The surface to be covered belongs to a Microcystis protein containing a peptidase M10 serralysin C-terminal domain. It consists of a short helix bearing both polar and hydrophobic side chains, parts of nearby strands, and loops rich in serine, alanine and asparagine. Across it lies a 70-residue minibinder with a short strand and three helices.

Target sequence: MGTDIFIFQFSQSTSAALDQVTDFAIGTDKIDLLSQAGAAINAPVAFTRATDSTTTNINTIVANVFTDANGATAGNQALGINSAVLVRDNSSSTYLIINDGTAGFQSANDLVINLTGLTGTLPALGPIAVNSFFV

Starting binder: MRAMTIKELFLMNDDLDEVREFLSKKKEEVKKNAEDGLISPEQAKQLMEIIDEFEALVDEVEALKEAASS

Modelled complex:
Amino acid sequence: MGTDIFIFQFSQSTSAALDQVTDFAIGTDKIDLLSQAGAAINAPVAFTRATDSTTTNINTIVANVFTDANGATAGNQALGINSAVLVRDNSSSTYLIINDGTAGFQSANDLVINLTGLTGTLPALGPIAVNSFFV
Amino acid sequence: MRAMTIKELFLMNDDLDEVREFLSKKKEEVKKNAEDGLISPEQAKQLMEIIDEFEALVDEVEALKEAASS
Repeated sequence: MGTDIFIFQFSQSTSAALDQVTDFAIGTDKIDLLSQAGAAINAPVAFTRATDSTTTNINTIVANVFTDANGATAGNQALGINSAVLVRDNSSSTYLIINDGTAGFQSANDLVINLTGLTGTLPALGPIAVNSFFV
Repeated sequence: MRAMTIKELFLMNDDLDEVREFLSKKKEEVKKNAEDGLISPEQAKQLMEIIDEFEALVDEVEALKEAASS
């Protein structure tokens, strides 16, 4: 069981569905991000787990995590720039949502990755060590 | 592997009415949390701006889907 690095590149999608990483092993595997041009993108500067979603609608899940990114904090915490959120829905799907913009929400640049099927223990709600998922 | 942008995600999914309903409820939640002191006025302003941006995205995606079906 070696360490896998899952490389995600921002690209023009032609698929109707998110690509899924079905065997991401928490504590072992890492994600490396590349721009559309193939250049390395720095790992997020902050990483949190949001409260579990009450819907399975991925568009609603995304809107929620951008407005309430930290599941350990009462009230609302906006997703910061260059920051990532881990979120689970009510049917056991798990997503990683990444805001890589320098200011505000940027729908053309922000990313969603499907990690459903991952193994290991999900981090607690709230802050997550960036290097636990990212290189 | 392919990561999907949020705009692409919204274009591929049809249930944007749920998103609009959620955004409306989130506005009320943000106002209440600011009134209750759980978030600052500055945080509330930032959140309202994000919500407005998502509403604009929904409008844009609906317009694009309508144009593509013409």

All structures here are computed, and each change in binding is a prediction with no laboratory measurement behind it. Every variant carries mutations in the binder and is compared with the parent, the best design up to that point.

What happens when Lys26Arg, in the second helix, is combined with Leu38Gly in the following loop?

Result: The pair is predicted to destabilize the complex greatly. In the parent, Lys26 hydrogen-bonds to the target's Asn64 and rests on its Thr67, while Leu38 covers the target's Gly75. The variant has no reliable placement. Glycine removes a hydrophobic side chain and can loosen a loop, but this comparison cannot separate the mutations.

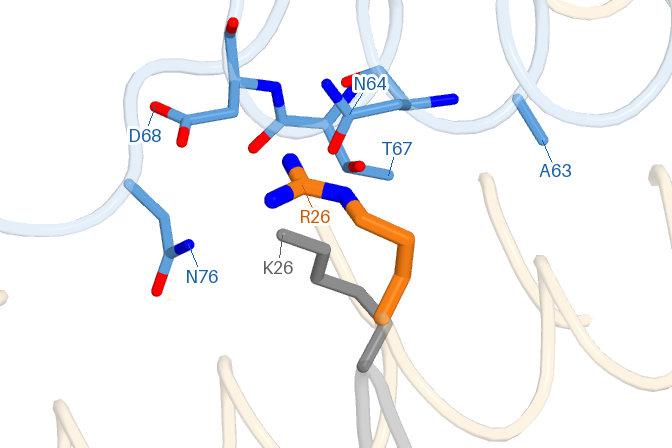
Lys26Arg is laid onto the parent's pose, with the old side chain in gray, the new one in orange, and target residues including Asn64 and Thr67 in blue. Dashes in these pictures mark polar contacts in a single prediction; the description keeps to bonds found in a majority of the models.

How does the third helix respond to Glu53Gly?

Result: The prediction is essentially unchanged, and the parent stays. Glu53 lies against the target's Phe105, which glycine hardly reaches, and the binder's Ile39 also loses contact with target Gly75. In this parent, the glutamate seems dispensable.

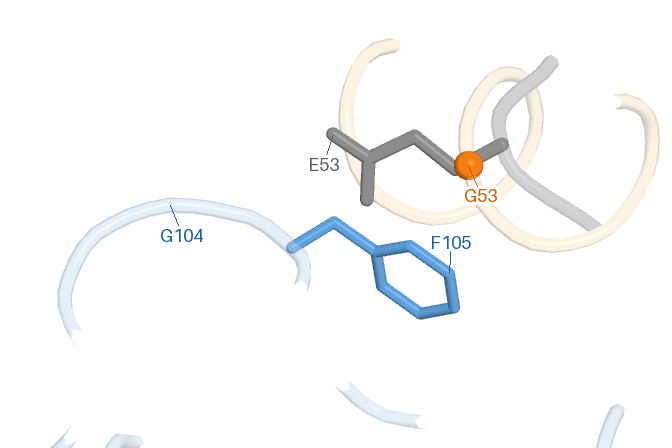
Glu53Gly is shown beside the target's Gly104 and Phe105.

What does Met4Leu do in the binder's short strand?

Result: It is expected neither to help nor to hurt, and is not kept. Leucine retains methionine's packing against the target's Ala17 and Leu18 and adds Ala16. The backbone hydrogen bond to target Val112 persists, so either hydrophobic side chain appears to serve.

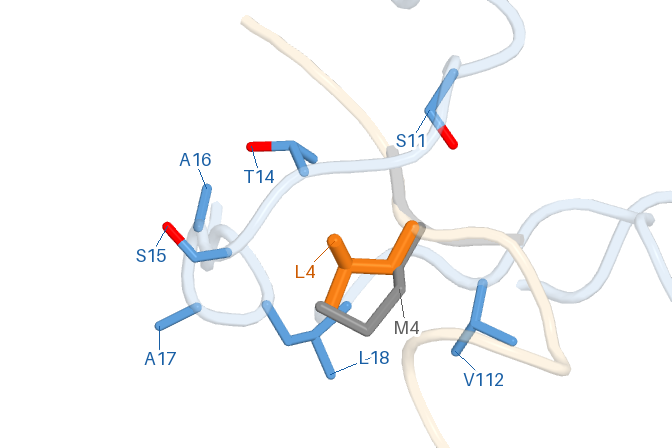
Met4Leu appears with the target's Ala16, Ala17, Leu18 and Val112.

Suppose the first helix takes Leu9Lys and Phe10Val together?

Result: This variant comes out far behind in the prediction. The parent sets Leu9 against target Ile58 and Phe10 against target Asn59, whereas the variant's position is uncertain. A charge beside isoleucine and the loss of a broad aromatic ring could each be costly.

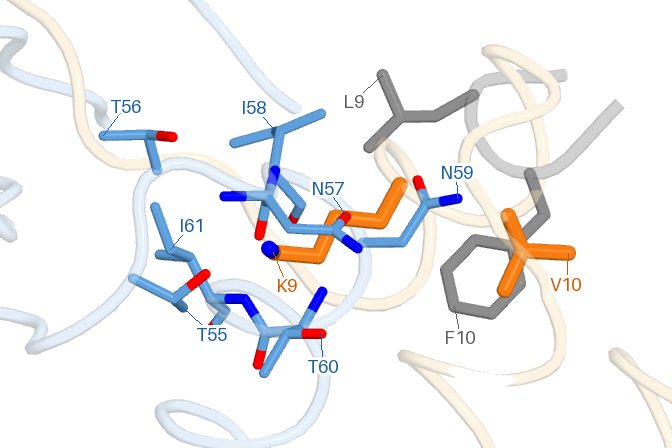
Leu9Lys and Phe10Val are overlaid on the parent's pose near the target's Ile58 and Asn59.

What about Asn13His, in the loop after the first helix?

Result: The computed effect is neutral, so asparagine remains. Asn13 touches the target's Asn59, and histidine leans on the neighboring Ile58 instead, apparently an even trade.

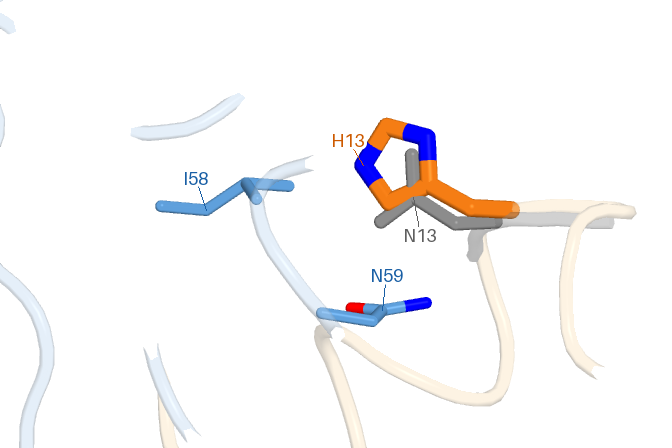
Asn13His is drawn with the target's Ile58 and Asn59.

Does moving a side-chain branch, as Leu9Ile does in the first helix, change anything?

Result: The variant is predicted to be level with the parent and is set aside. Isoleucine keeps the contact with target Ile58 and also reaches target Val112. These aliphatic neighbors seem to accept either hydrophobic shape.

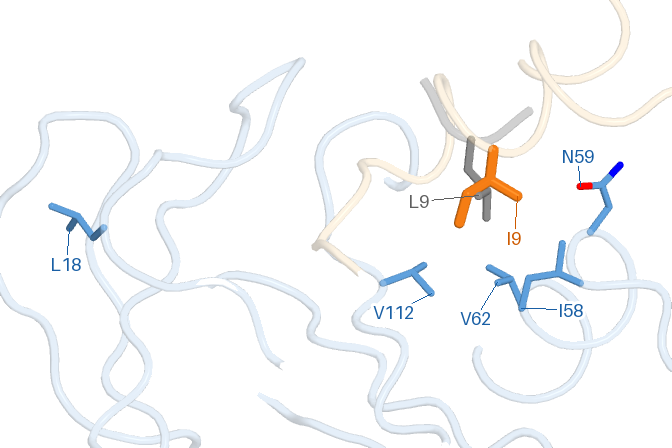
Leu9Ile sits among the target's Leu18, Ile58, Val62 and Val112.

What follows from placing Ile50Thr and Phe54Glu in the third helix?

Result: The combination is computed to be highly unfavorable. In the parent, Ile50 meets target Thr67, and Phe54 fits against the target's Val62, Ala63, Phe66 and Phe105. No dependable arrangement emerges for the variant. Burying a carboxylate in that hydrophobic patch is a plausible cause, although the threonine may contribute.

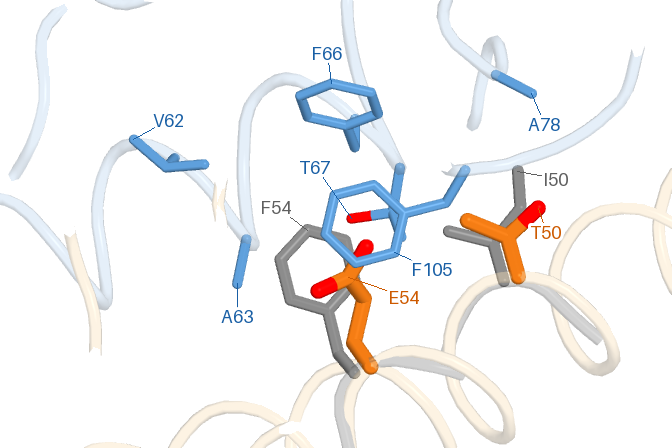
Phe54Glu and Ile50Thr are superimposed on the parent's pose by the target's Val62, Phe66, Thr67 and Phe105.

How does Ile6Glu fare at the start of the first helix?

Result: It is expected to hurt badly. Ile6 nestles against the target's Val62, Phe66, Phe105, Ser107 and Asp110, and its backbone hydrogen-bonds to that serine and aspartate. With glutamate, the binder cannot be placed with confidence. The charge probably suits neither the nonpolar side chains nor the nearby acid.

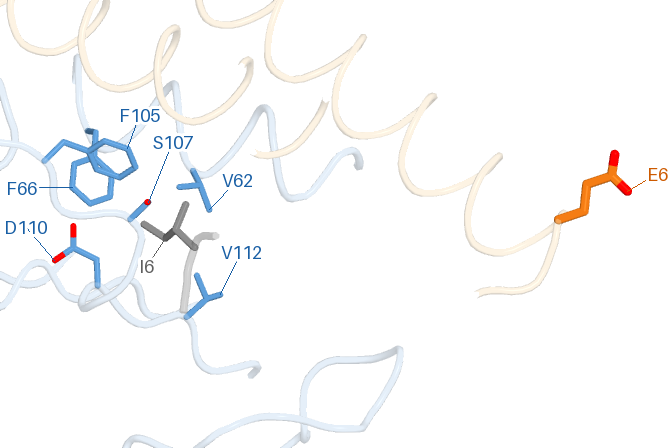
Ile6Glu is laid onto the parent's pose amid the target's Val62, Phe66, Phe105 and Asp110.

What is the effect of Arg2Asn, just ahead of the binder's strand?

Result: The mutation is predicted to stabilize the complex, and this variant becomes the parent. The backbone of Arg2 hydrogen-bonds to target Asp19, while asparagine only brushes that region. Farther away, the binder's Asp15 gains hydrogen bonds to the target's Asn57 and Asn59. The benefit may be indirect, since the local contacts do not explain it.

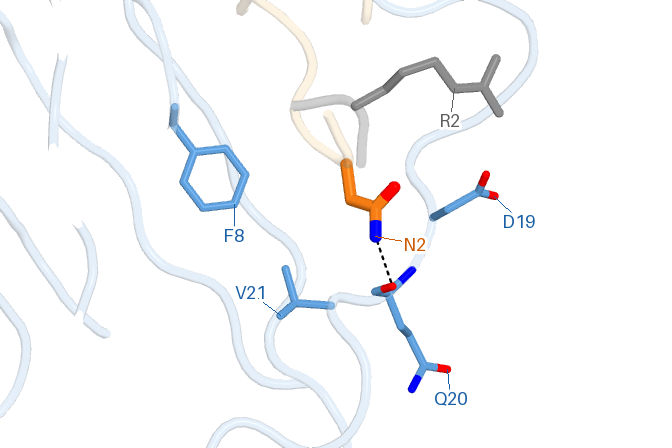
Arg2Asn is shown with the old binder laid onto the new pose, near the target's Phe8, Asp19, Gln20 and Val21.

And Ile39Arg, in the loop between the second and third helices?

Result: The prediction puts it far behind. Ile39 lies against the target's Gly75 and Asn76, and the arginine variant finds no well-defined position. A compact nonpolar side chain may fit this meeting of loops better than a long, charged one that needs water around it.

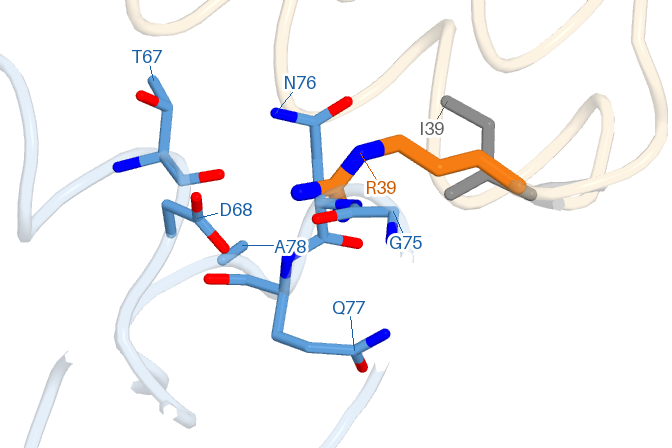
Ile39Arg is overlaid on the parent's pose beside the target's Gly75, Asn76 and Gln77.

What if Met12Ile in the first helix accompanies Asn33Tyr in the second?

Result: Together they are predicted to destabilize the complex severely. The parent's Met12 touches target Ala16, and its Asn33 hydrogen-bonds to target Asn76. The variant's contacts are too uncertain to read. Isoleucine has less reach than methionine, and tyrosine is much bulkier than asparagine, so either could be responsible.

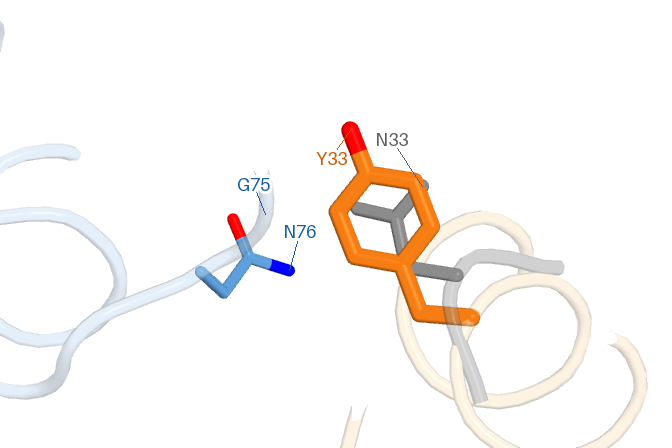
Asn33Tyr appears next to the target's Gly75 and Asn76.

Where does Met1Ser, at the binder's amino terminus, leave the design?

Result: It comes out ahead in the prediction and is carried forward with Arg2Asn. Methionine rests on target Phe8, which serine merely grazes. However, the binder's Asn2, Met4 and Met12 gain contacts with the target's Val21, Ala16 and Ala17, respectively, while its Asp15 loses the recently gained hydrogen bonds. A small terminal residue may let this end settle closer.

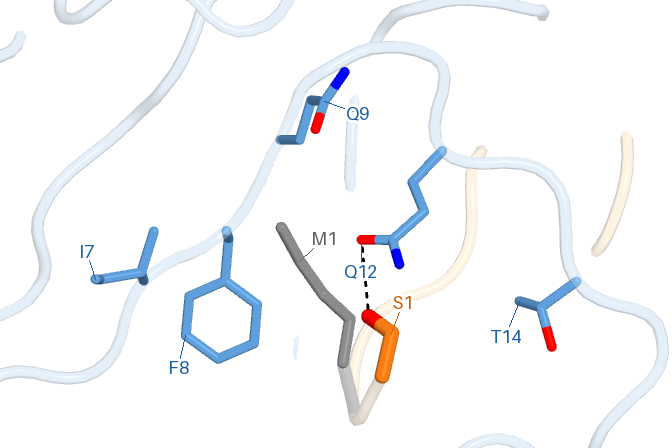
Met1Ser is drawn near the target's Phe8 and Gln12.

What comes of Leu57Ala in the third helix?

Result: This mutation is computed to be unfavorable. Leucine reaches the target's Phe105 and Ser107, but alanine scarcely touches them. The binder's Lys7 gains a contact with target Ala108, while its Asn2, Asp15 and Ile50 all lose contacts. A methyl group is probably too small to cover this edge of the hydrophobic patch.

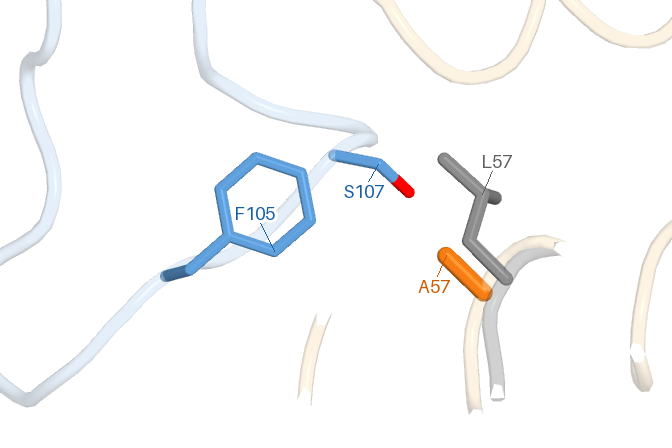
Leu57Ala is shown with the target's Phe105 and Ser107.

How does the present parent take Glu53Ala, in the same helix?

Result: Alanine is expected to hurt a great deal. Here Glu53 both lies against target Phe105 and hydrogen-bonds to its backbone. Alanine makes no lasting contact, the binder shifts, and its Asn2 loses hold of the target's Asp19 and Gln20. Since glycine is tolerated in the starting design, which lacks that hydrogen bond, the value of Glu53 may depend on the parent.

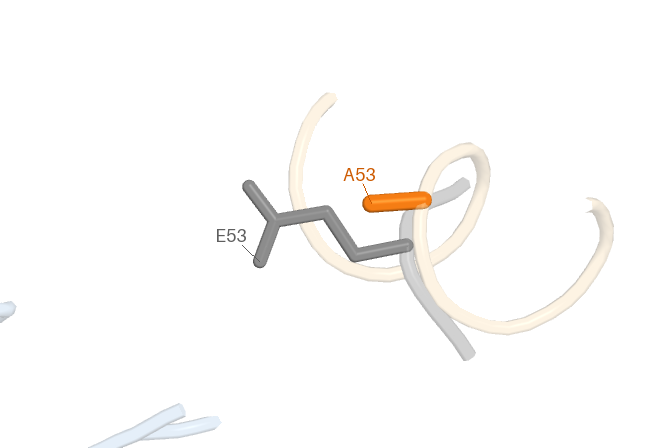
Glu53Ala is shown with the old binder laid onto the new pose and no target residue close enough to draw.

What happens when Lys26Arg in the second helix is paired with Gln43Glu in the third?

Result: The pair is computed to be favorable, and both mutations enter the parent. Arginine keeps lysine's contacts and adds hydrogen bonds to the target's Thr67 and the backbone of its Asn64, as a guanidinium group is well equipped to do. Binder residue 43 only skims target Gln77 before and after, and the binder's Asn2 and Met4 lose some packing. The contacts suggest arginine as the source of the gain, though no variant isolates it. They also make Leu38Gly the likelier problem in the earlier pairing.

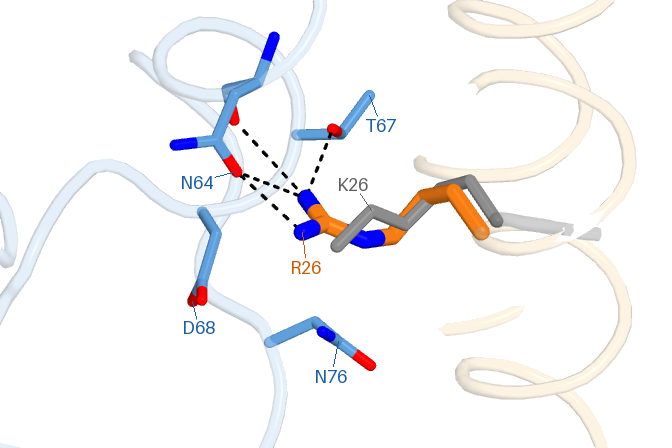
Lys26Arg is drawn with the target's Asn64, Thr67, Asp68 and Asn76.

What does Phe54Leu do in the third helix?

Result: Predicted binding stays about the same, and phenylalanine is retained. Of the target's Val62, Ala63, Phe66 and Phe105, leucine keeps only Ala63. Other contacts rearrange, with the binder's Asn2 gaining hydrogen bonds to target Asp19 and Asn114, and its Ile50 leaving target Thr67. A smaller hydrophobic residue seems acceptable, perhaps because gains elsewhere compensate.

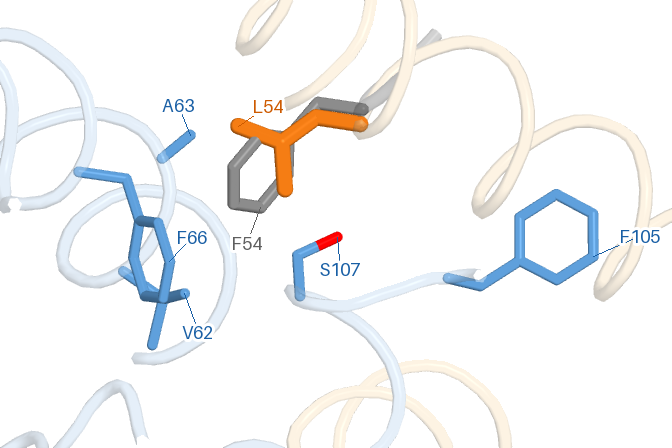
Phe54Leu faces the target's Val62, Ala63, Phe66 and Phe105.

Suppose Met4Leu in the strand is joined by Glu8Ile in the first helix?

Result: The variant comes out behind in the prediction. In the parent, Met4 engages the target's Ala17, Leu18 and Val112, and Glu8 hydrogen-bonds to target Ser13. Neither replacement holds a consistent contact, and as the binder moves, its Ala3, Thr5 and Ile6 lose packing too. Met4Leu alone is neutral in an earlier parent, so suspicion falls on isoleucine, whose side chain cannot hydrogen-bond, or on the combination.

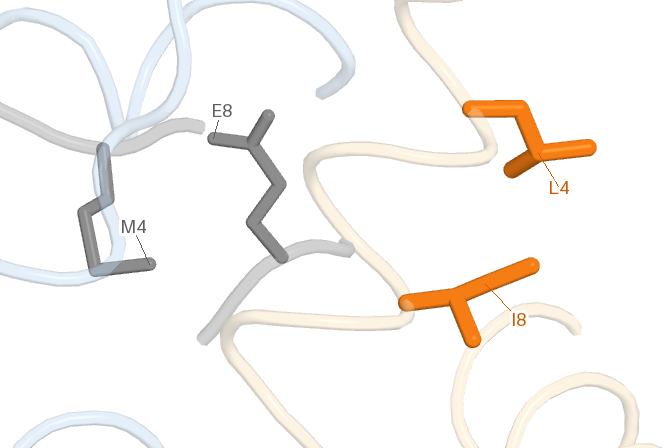
Met4Leu and Glu8Ile appear with the old binder laid onto the new pose and no target residue within drawing distance.

How about Glu18Tyr, early in the second helix?

Result: The prediction is roughly a tie, leaving the parent in place. Glu18 hydrogen-bonds to the target's Thr55, Asn57 and Thr60, whereas tyrosine lies against the latter two. That packing, with new hydrogen bonds from binder Asn2 to target Asn114 and binder Asp15 to target Asn59, may offset the lost polar contacts.

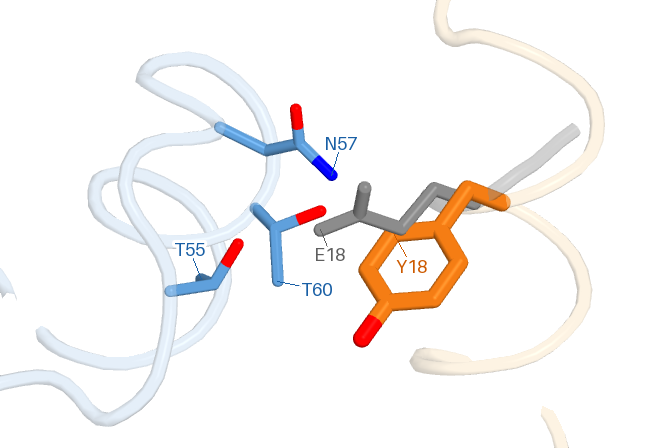
Glu18Tyr is shown beside the target's Thr55, Asn57 and Thr60.

What changes when Val19Thr puts a hydroxyl group at the next position along?

Result: No real change in binding is predicted, and valine stays. Threonine, similar in shape, preserves the contact with target Asn59 and adds hydrogen bonds to target Thr60, while binder Asn13 gains one to target Asn57. Such bonds may only repay the cost of taking polar groups out of water.

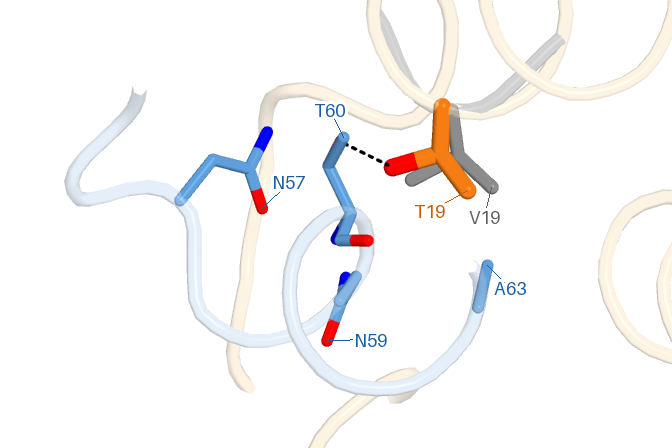
Val19Thr is drawn near the target's Asn57, Asn59, Thr60 and Ala63.

The best design overall carries Met1Ser, Arg2Asn, Lys26Arg and Gln43Glu. It comes out far ahead of the starting binder in the prediction, and its interface is modelled with confidence.

Final binder: SNAMTIKELFLMNDDLDEVREFLSKRKEEVKKNAEDGLISPEEAKQLMEIIDEFEALVDEVEALKEAASS

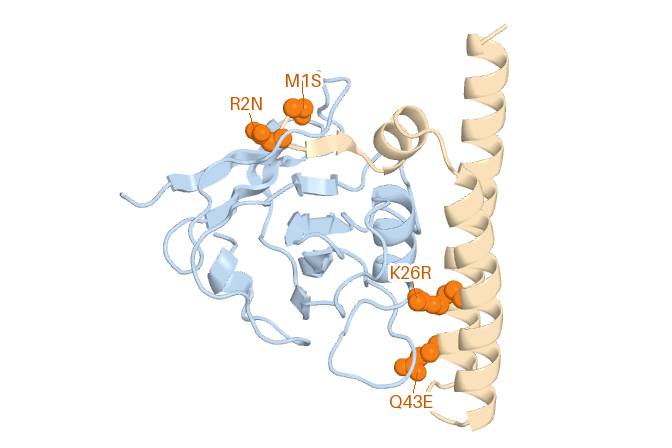
The whole final complex is shown with the target in pale blue, the binder in pale orange, and side chains that differ from the start as orange spheres.

What, then, does this target want from a binder? The predictions favor hydrophobic cover for its Val62, Ala63, Phe66 and Phe105, supplied by the binder's Ile6, Phe54 and Leu57. Leucine can serve at position 54, but glutamate at 6 and alanine at 57 are disfavored. Backbone hydrogen bonds from the binder's Met4, Ile6 and Lys7 secure the neighboring surface, and positions 4 and 9 accept similar aliphatic replacements. At binder positions 1 and 2, smaller, uncharged polar residues are preferred.

Along the polar parts of the site, the favored design offers hydrogen-bonding partners: Arg26 for the target's Asn64 and Thr67, Glu8 for its Ser13, and Asn33 for its Asn76. The evidence for each comes from paired mutations. Binder positions 13, 18 and 19 are more permissive, and extra hydrogen bonds there need not improve predicted binding.

The predictions also favor keeping the binder's nonpolar Leu38 and Ile39 against the target loop around Gly75, and retaining binder Glu53 beside target Phe105. They argue against arginine at binder position 39 and, less certainly because other mutations come with them, against charges at positions 9 and 54.